The target is a WXG100 family type VII secretion target from Microbacteriaceae.

Target: MAGVIADPKDLRNVRSALDRCQKDIDRALAQVRGTLRSANWRDDRRVKFEKDLESLLGSIARFSKDADELKTYLGRKADELDRFLSN
Starting binder, an antibody Fv (H: heavy chain, L: light chain, each numbered sequentially): VH: EVQLVQSGAEVKKPGSSVKVSCKASGGTSSSYSVNWVRQAPGQGLEWMGGIALYVGEINYAQKFQGRVTITADESTSTAYMELSSLRSEDTAVYFCARALGVFTLNLLIWGQGTMVTVSS VL: QSVLTQPPSASGTPGLRVTISCSGSSSNTGDSTVNWYQHLPGTAPKLLIHSNNERPSGVPDRFSGSKSGTSASLAISGLQSEDEADYYCAAVYLLTGSLVFGGGTKLTVL

This is the structural model for those sequences.
Amino acid sequence: MAGVIADPKDLRNVRSALDRCQKDIDRALAQVRGTLRSANWRDDRRVKFEKDLESLLGSIARFSKDADELKTYLGRKADELDRFLSN
Amino acid sequence: EVQLVQSGAEVKKPGSSVKVSCKASGGTSSSYSVNWVRQAPGQGLEWMGGIALYVGEINYAQKFQGRVTITADESTSTAYMELSSLRSEDTAVYFCARALGVFTLNLLIWGQGTMVTVSS
Amino acid sequence: QSVLTQPPSASGTPGLRVTISCSGSSSNTGDSTVNWYQHLPGTAPKLLIHSNNERPSGVPDRFSGSKSGTSASLAISGLQSEDEADYYCAAVYLLTGSLVFGGGTKLTVL
């Protein structure tokens, strides 16, 4: 297709991959939180790790917000391209 | 555009239990959590707990641990909060709220609230 | 048990700036994130600020948040009569998946 900058199928594939990435991250972080909650570990290194982990979770929350916005864009763009290409 | 619709107002006697439902409509594919927040008359907001639907994690505020049970039925897109051993100070408006993402607790989408009155 | 302290009331003049404080200890606001909610009685609360200083889509930029150490602040510039409401800070503990609200501040616009 002359002038087409993207394949709508590829845009939807990227959206799906991003959705899976977010879900995998959520599951991994829930496991880390659960393991840490039950761990018999009390020292200054744990305190520092908890602070670093809290910061990481905040960064991942920001990533998830950006990913949600991108997924919305990719879905909308793919739908627009489908309508264009059906002519 | 997700909407959260809660069950209707209830009047309960001390010592009984109440179960409030929160049904999502409008569909979604994102990971999210459903959280319960209450406000007694003349008081502030209190987070009671929440459930992360994709991962199945449930967290309760310490004040309500042992009295509150939060569950979800994914087939009906409905979350539930049950509060037992009711007292007059449990009289409040109970809200459900949805956070996009499991860990942020950014409560963006709110139900209309359910008034629960506990009186003799 | 975590406690977030807000002034019970605040007031401001239309067109000017008001700030609402939220303070806690190093264990509740130090390394956690802070959210802010607007609550008009009879309605559901509305999220104004998340992640200390970020606005959700649709929230005017005259609302801003900041956090320094164990203290957080909500600022409202260009104050309007419709801003008269209750305002709550909330500490978000990402590690435990929990949230604690402050006591709330009733803002009056004079």

Every structure here, and the effect of every sequence change, is computed from a structure prediction model's confidence in the interface, not measured.

## Round 1: L:Y93F and L:T96I

Problem: A colleague thinks that putting L:Y93F and L:T96I into CDR-L3 makes the starting design, our first baseline, a poorer binder. Is that so?

Solution: No, predicted binding is comparable, and the baseline stays. L:Tyr93 has no steady contact with the target, and L:Phe93 only grazes the target's Glu54. L:Thr96 lightly touches target Arg33 and Arg37; L:Ile96 gains a backbone hydrogen bond to Arg37. Perhaps little changes because the hydroxyl removed from position 93 had no target partner to lose.

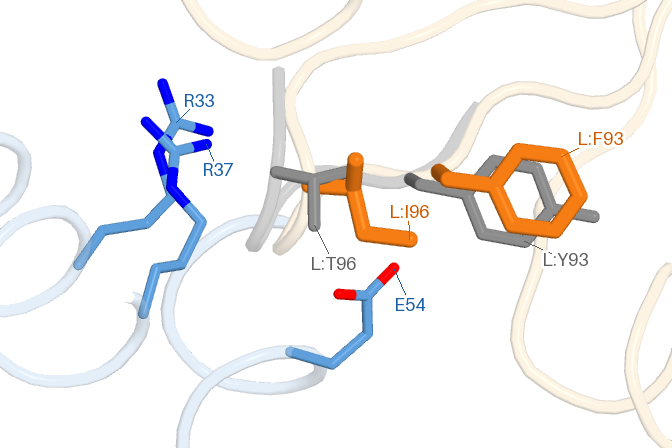
Close-up of L:T96I and L:Y93F near target Arg33, Arg37 and Glu54, with old side chains gray, new ones orange and the target's residues blue. In every panel, a dashed line is a polar contact in that particular model; a bond that most other predictions lack is treated as absent in the text.

## Round 2: H:L100Y, H:F103Y and L:V92I

Problem: Two mutations fall in CDR-H3, H:L100Y and H:F103Y, and one in CDR-L3, L:V92I. Should we expect them to boost binding?

Solution: No, no real change is predicted, and the baseline stays. H:Phe103 lies against target Asp26, Leu29, Ala30 and Arg33; H:Tyr103 keeps all but Ala30. H:Leu100 has a faint contact with Asp68, which H:Tyr100 loses, while L:Ile92 gains a faint one with Glu54. A likely reason for the tie is that tyrosine is still a large aromatic ring, so position 103 fills much the same space.

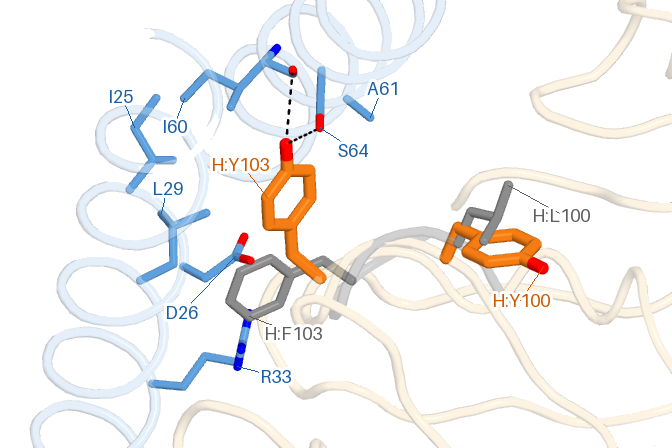
Close-up of H:F103Y and H:L100Y near target Ile25, Asp26, Leu29, Arg33, Ile60, Ala61 and Ser64.

## Round 3: L:Y93R and L:L95Y

Problem: Both mutations, L:Y93R and L:L95Y, sit in CDR-L3. Is the variant a stronger or a weaker candidate than the baseline?

Solution: Stronger, by prediction, and both mutations carry forward into a new baseline. L:Arg93 forms salt bridges with target Glu50 and Glu54, where L:Tyr93 had no steady contact. L:Leu95 rests on Glu50 and Leu53; L:Tyr95 keeps both and adds Arg33, Leu36 and Arg37, plus a hydrogen bond to Arg46. The new pairing of opposite charges probably helps, though the two mutations are not separated.

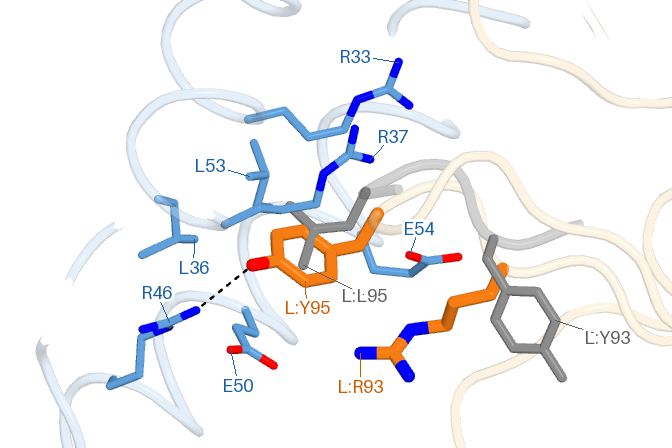
Close-up of L:L95Y and L:Y93R near target Arg33, Leu36, Arg37, Arg46, Glu50, Leu53 and Glu54.

## Round 4: H:Y54H and L:Y95H

Problem: Now histidine replaces tyrosine twice, through H:Y54H in CDR-H2 and L:Y95H in CDR-L3. The same colleague expects poorer binding than the baseline. Do you agree?

Solution: We shouldn't; predicted binding is comparable, and the baseline stays. H:Tyr54 lies against target Lys23 and Arg27 and hydrogen-bonds to Arg27. H:His54 gives up that packing but hydrogen-bonds to Asp26. L:His95 loses Arg33, Leu36, Arg37 and Arg46, yet gains a side-chain hydrogen bond to Glu54. Histidine is smaller but polar, so new hydrogen bonds may offset the lost packing.

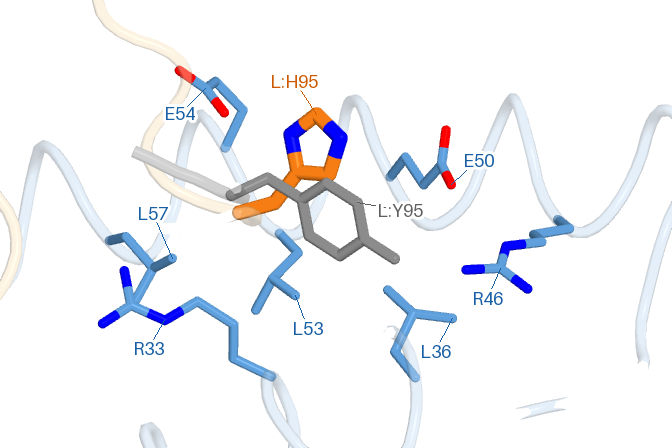
Close-up of L:Y95H near target Arg33, Leu36, Arg46, Glu50, Leu53, Glu54 and Leu57.

## Round 5: H:F103L, L:L94I and L:Y95L

Problem: H:F103L changes CDR-H3, while L:L94I and L:Y95L change CDR-L3, the last restoring the starting residue. Should we expect a boost?

Solution: Yes, a boost is predicted, and all three mutations join the baseline. H:Phe103 touches target Asp26, Leu29, Ala30, Arg33 and Leu57; H:Leu103 settles instead on Ile25, Ile60 and Ala61. L:Ile94 keeps its backbone hydrogen bonds to Arg33 and Glu54. L:Leu95 drops the three arginines but keeps Leu36, Glu50 and Leu53 and adds Leu57. Greasy side chains meeting greasy neighbors may be the gain, but no single mutation can take the credit.

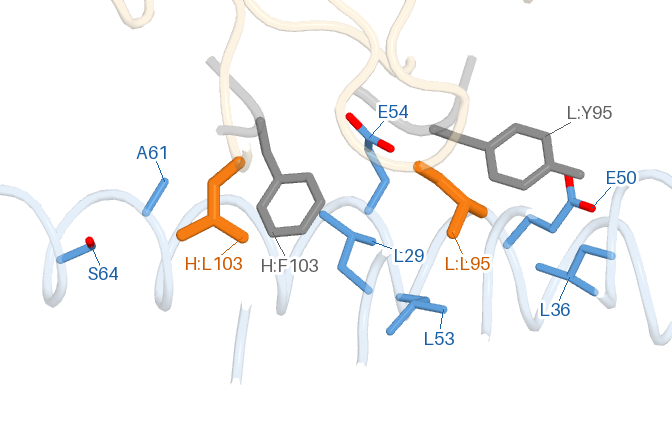
Close-up of L:Y95L and H:F103L near target Leu29, Leu36, Glu50, Leu53, Glu54, Ala61 and Ser64.

## Round 6: H:V55I and L:L95F

Problem: Two hydrophobic residues are exchanged for larger ones, H:V55I in CDR-H2 and L:L95F in CDR-L3. Stronger or weaker than the baseline?

Solution: Much weaker, by prediction, so the baseline stays. H:Ile55 keeps H:Val55's contacts with target Asp26 and Arg27. L:Phe95 still meets Leu36, Glu50 and Leu53, but it trades Leu57 for Arg33, and its backbone hydrogen bond moves from Glu54 to Arg33 and Arg37. The bulkier ring may fit this spot poorly, though the contacts don't account for so large a drop.

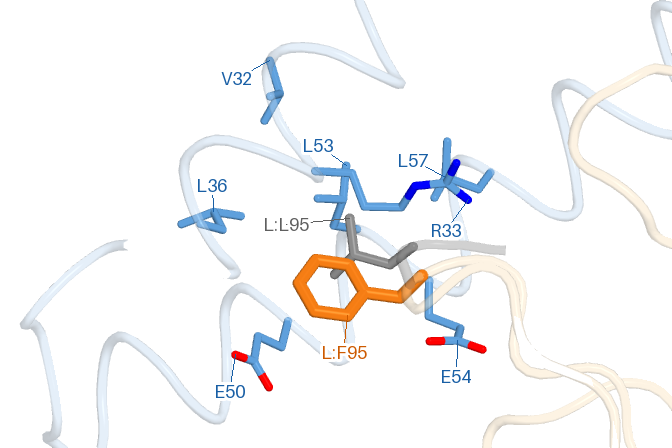
Close-up of L:L95F near target Val32, Arg33, Leu36, Glu50, Leu53, Glu54 and Leu57.

## Round 7: H:V102S and L:R93F

Problem: H:V102S makes CDR-H3 more polar, and L:R93F removes a charge from CDR-L3. Is our colleague right to expect poorer binding than the baseline?

Solution: No, the prediction is comparable binding, and the baseline stays. H:Val102 lies against target Asp26; H:Ser102 hydrogen-bonds to it instead, while H:Ser31 loses its own bond to Asp26. In this baseline L:Arg93 only brushes Glu54, and so does L:Phe93. Serine's polarity plausibly suits the acidic Asp26 about as well as valine's bulk did.

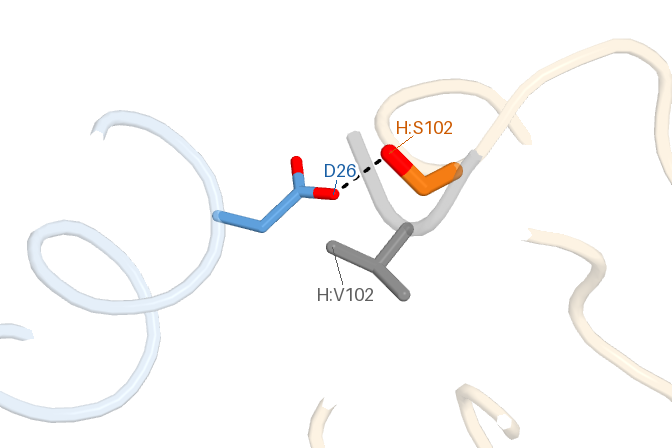
Close-up of H:V102S near target Asp26.

## Round 8: H:V55R, H:N59D and L:E54G

Problem: Charges shift at three places: H:V55R and H:N59D in CDR-H2, and L:E54G in CDR-L2. Should we expect a boost?

Solution: No, a large decline is predicted, and the baseline stays. H:Val55 touches target Asp26 and Arg27, H:Asn59 hydrogen-bonds to Arg37, and L:Glu54 forms salt bridges with Arg62 and Lys65. The variant's modelled placement is too uncertain for its new contacts to be read. Glycine certainly cannot form those salt bridges, which may contribute, but the three mutations remain entangled.

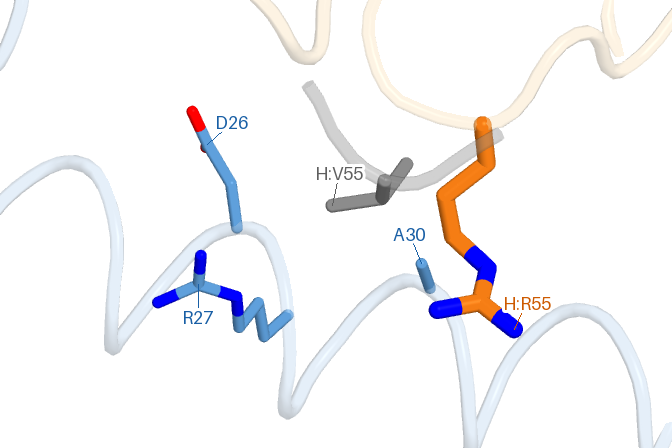
Close-up of H:V55R near target Asp26, Arg27 and Ala30.

## Round 9: H:Y32F and H:V102S

Problem: H:V102S returns, now beside H:Y32F in CDR-H1. Is this a stronger or a weaker candidate than the baseline?

Solution: Far weaker, by prediction, and the baseline stays. H:Ser102 again exchanges packing for a hydrogen bond to target Asp26. Position 32 has no steady target contact before or after. Hydrogen bonds from H:Ser31 to Asp26 and from H:Tyr54 to Arg27 disappear. Since H:V102S came through round 7 without harm, suspicion falls on the lost tyrosine hydroxyl, but the contacts don't show why it would matter.

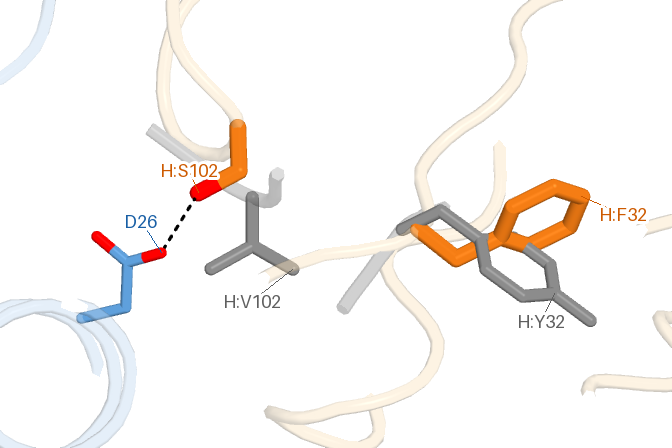
Close-up of H:V102S and H:Y32F near target Asp26.

## Round 10: H:N59Y and H:L103W

Problem: Two big aromatics arrive, H:N59Y in CDR-H2 and H:L103W in CDR-H3. Our colleague says that this variant binds more poorly than the baseline. True?

Solution: Yes, poorer binding is predicted, and the baseline stays. Yet contacts increase. H:Tyr59 lies against target Arg33 and Arg37 and hydrogen-bonds to Arg33, though H:Asn59's bond to Arg37 goes. H:Trp103 keeps Ile25's neighbors Ile60 and Ala61, loses Ile25 itself, and reaches Asp26, Leu29, Ala30, Arg33 and Leu57. Perhaps so much bulk is costly to accommodate; the contact list alone would suggest the opposite result.

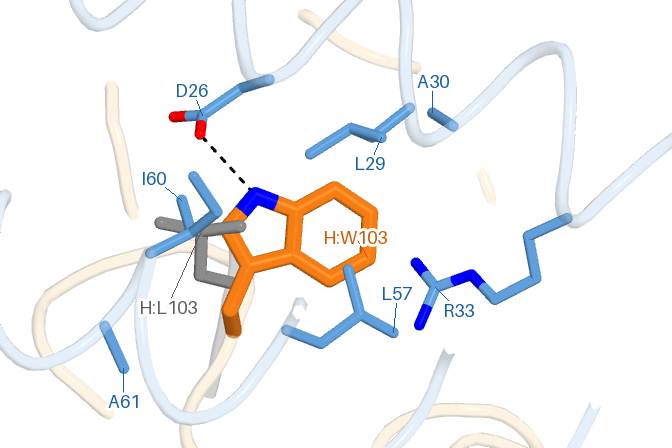
Close-up of H:L103W near target Asp26, Leu29, Ala30, Arg33, Leu57, Ile60 and Ala61.

## Round 11: L:L95Y and L:G97L

Problem: L:L95Y brings back a tyrosine seen earlier, and L:G97L enlarges a neighboring CDR-L3 position. Should we expect a boost?

Solution: No, a large decline is predicted, and the baseline stays. L:Tyr95 hydrogen-bonds to target Glu50 but loses Leu36 and Leu57. L:Gly97 lightly touches Arg33, whereas L:Leu97 presses against it, and L:Ile94 loses its backbone hydrogen bond to Arg33. Leucine's added size at position 97 may disturb the loop, but the pair is not separated.

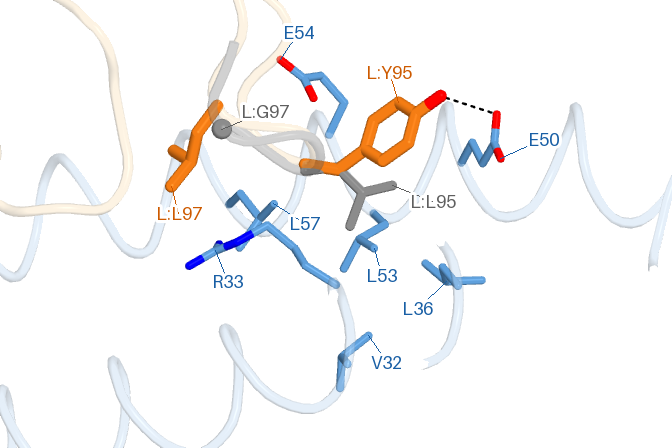
Close-up of L:L95Y and L:G97L near target Val32, Arg33, Leu36, Glu50, Leu53, Glu54 and Leu57.

## Round 12: L:R93K and L:I94V

Problem: These are two conservative CDR-L3 mutations, L:R93K and L:I94V. Is the result stronger or weaker than the baseline?

Solution: Weaker, it is predicted, so the baseline stays. L:Lys93 loses the slight contact that L:Arg93 has with target Glu54. L:Val94 keeps its backbone hydrogen bond to Arg33 but loses the one to Glu54, along with its packing against Leu57. Valine is smaller than isoleucine, which may explain the lost reach to Leu57.

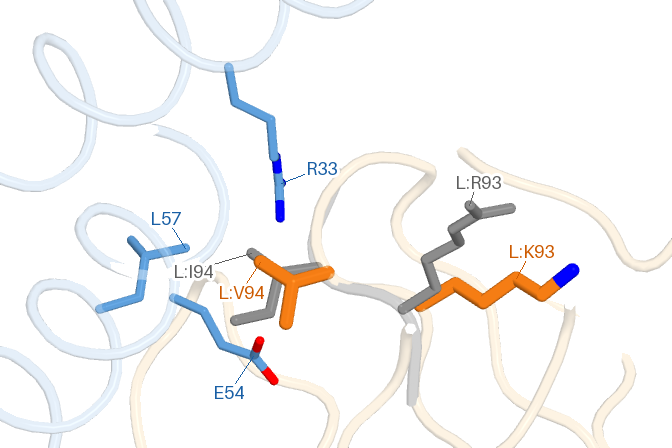
Close-up of L:I94V and L:R93K near target Arg33, Glu54 and Leu57, with the old binder laid onto the new pose.

## Round 13: H:V55L and H:L100K

Problem: H:V55L lengthens a CDR-H2 side chain, and H:L100K puts a positive charge in CDR-H3. Does this bind more poorly than the baseline, as our colleague believes?

Solution: No, stronger binding is predicted, and both mutations enter the baseline. H:Leu55 keeps the contacts with target Asp26 and Arg27. H:Leu100 had no steady contact, while H:Lys100 forms a salt bridge with Asp68, despite the like charge of Lys71 nearby. H:Tyr54 now hydrogen-bonds to Asp26 rather than Arg27. The new salt bridge is the likeliest source of the gain, though H:V55L may share in it.

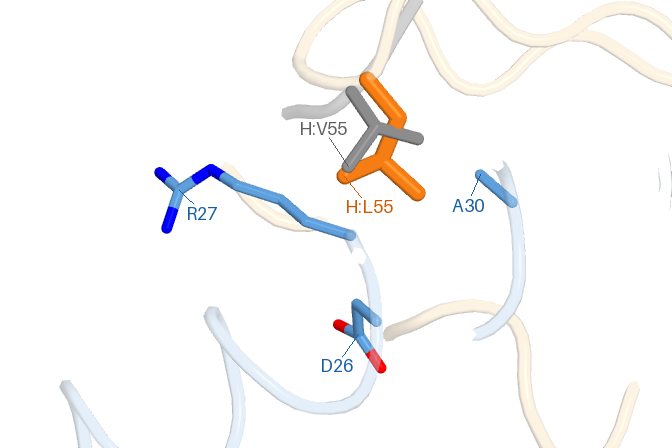
Close-up of H:V55L near target Asp26, Arg27 and Ala30.

## Round 14: H:V102S and L:G97A

Problem: H:V102S appears once more, this time with the small CDR-L3 mutation L:G97A. Should we expect a boost?

Solution: No, expect no change, says the prediction, and the baseline stays. H:Ser102 still lies against target Asp26 and keeps the backbone hydrogen bond to Arg33, adding another to Asp26. L:Ala97 rests more firmly on Arg33 than L:Gly97 did. Alanine adds only one methyl group, which is probably small enough to tolerate.

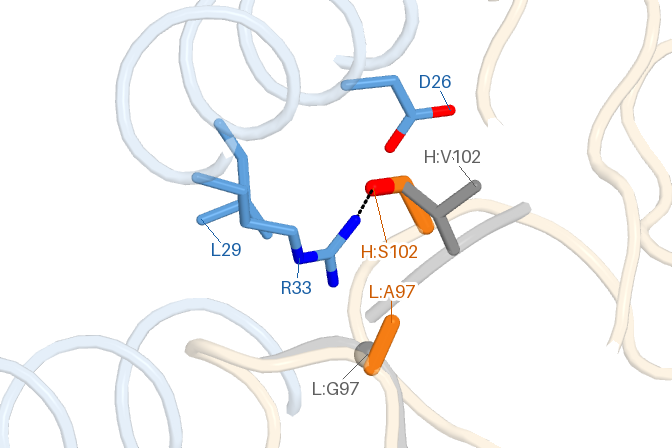
Close-up of H:V102S and L:G97A near target Asp26, Leu29 and Arg33.

## Round 15: H:E57D and L:S32L

Problem: H:E57D shortens an acid in CDR-H2, and L:S32L places a greasy residue in CDR-L1. Stronger or weaker than the baseline?

Solution: Neither; the two are predicted to be equivalent, and the baseline stays. H:Asp57 keeps both the salt bridge with target Arg33 and the contact with Ala30. L:Leu32 leans on Glu54, which L:Ser32 only grazes. The preserved negative charge at position 57 plausibly explains the tie.

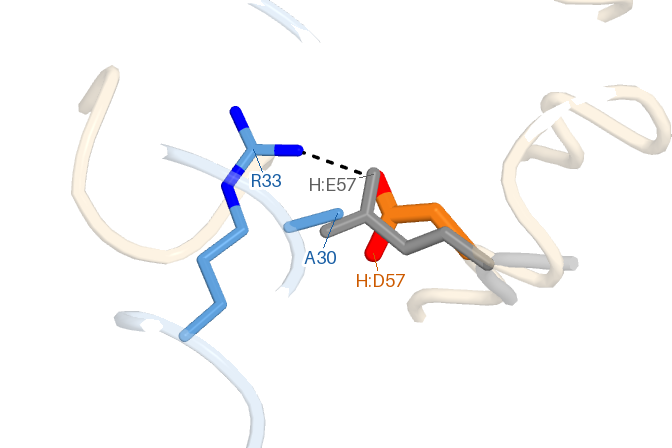
Close-up of H:E57D near target Ala30 and Arg33.

## The best design

The best design is the baseline set in round 13. It differs from the start by H:V55L, H:L100K, H:F103L, L:Y93R and L:L94I, and its predicted improvement over the start is large.

Final binder: VH: EVQLVQSGAEVKKPGSSVKVSCKASGGTSSSYSVNWVRQAPGQGLEWMGGIALYLGEINYAQKFQGRVTITADESTSTAYMELSSLRSEDTAVYFCARAKGVLTLNLLIWGQGTMVTVSS VL: QSVLTQPPSASGTPGLRVTISCSGSSSNTGDSTVNWYQHLPGTAPKLLIHSNNERPSGVPDRFSGSKSGTSASLAISGLQSEDEADYYCAAVRILTGSLVFGGGTKLTVL

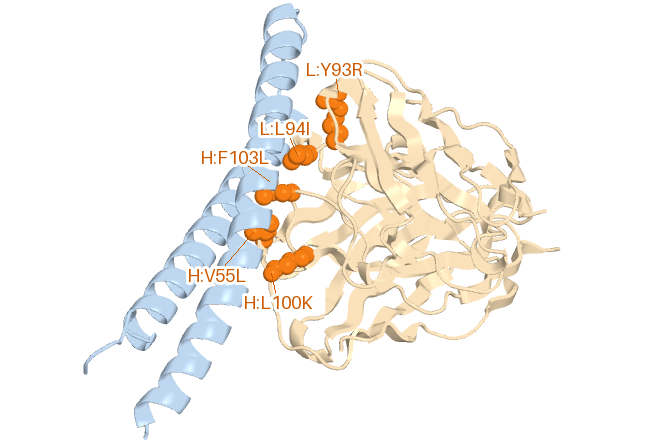
The whole final complex, target pale blue and binder pale orange, with the side chains that differ from the start as orange spheres.

## What this target wants from a binder

The predictions favor charge matched to charge. An acid at H:57 suits target Arg33, and either Glu or Asp serves. Lysine at H:100 suits Asp68, and L:Glu54 pairs with Lys65. H:Asn59 hydrogen-bonds to Arg37, and both variants that replace it fall, though always in company.

They also favor mid-sized greasy side chains: leucine at H:103 near Leu29, Ile60 and Ala61, isoleucine at L:94 against Leu57, and leucine at L:95 among Leu36, Leu53 and Leu57. Tyrosine at L:95 belongs to one improved variant and one much weaker one, so its worth depends on its surroundings. At H:55, valine and leucine both serve beside Asp26 and Arg27.

Some positions are forgiving: H:102 accepts valine or serine, and L:93 accepts arginine or phenylalanine, at least in the pairs tried.

Best avoided, with the doubt that combined mutations leave, are tryptophan at H:103, phenylalanine at L:95, arginine at H:55, leucine at L:97 and the loss of H:Tyr32's hydroxyl. More contacts alone are no guarantee of better predicted binding.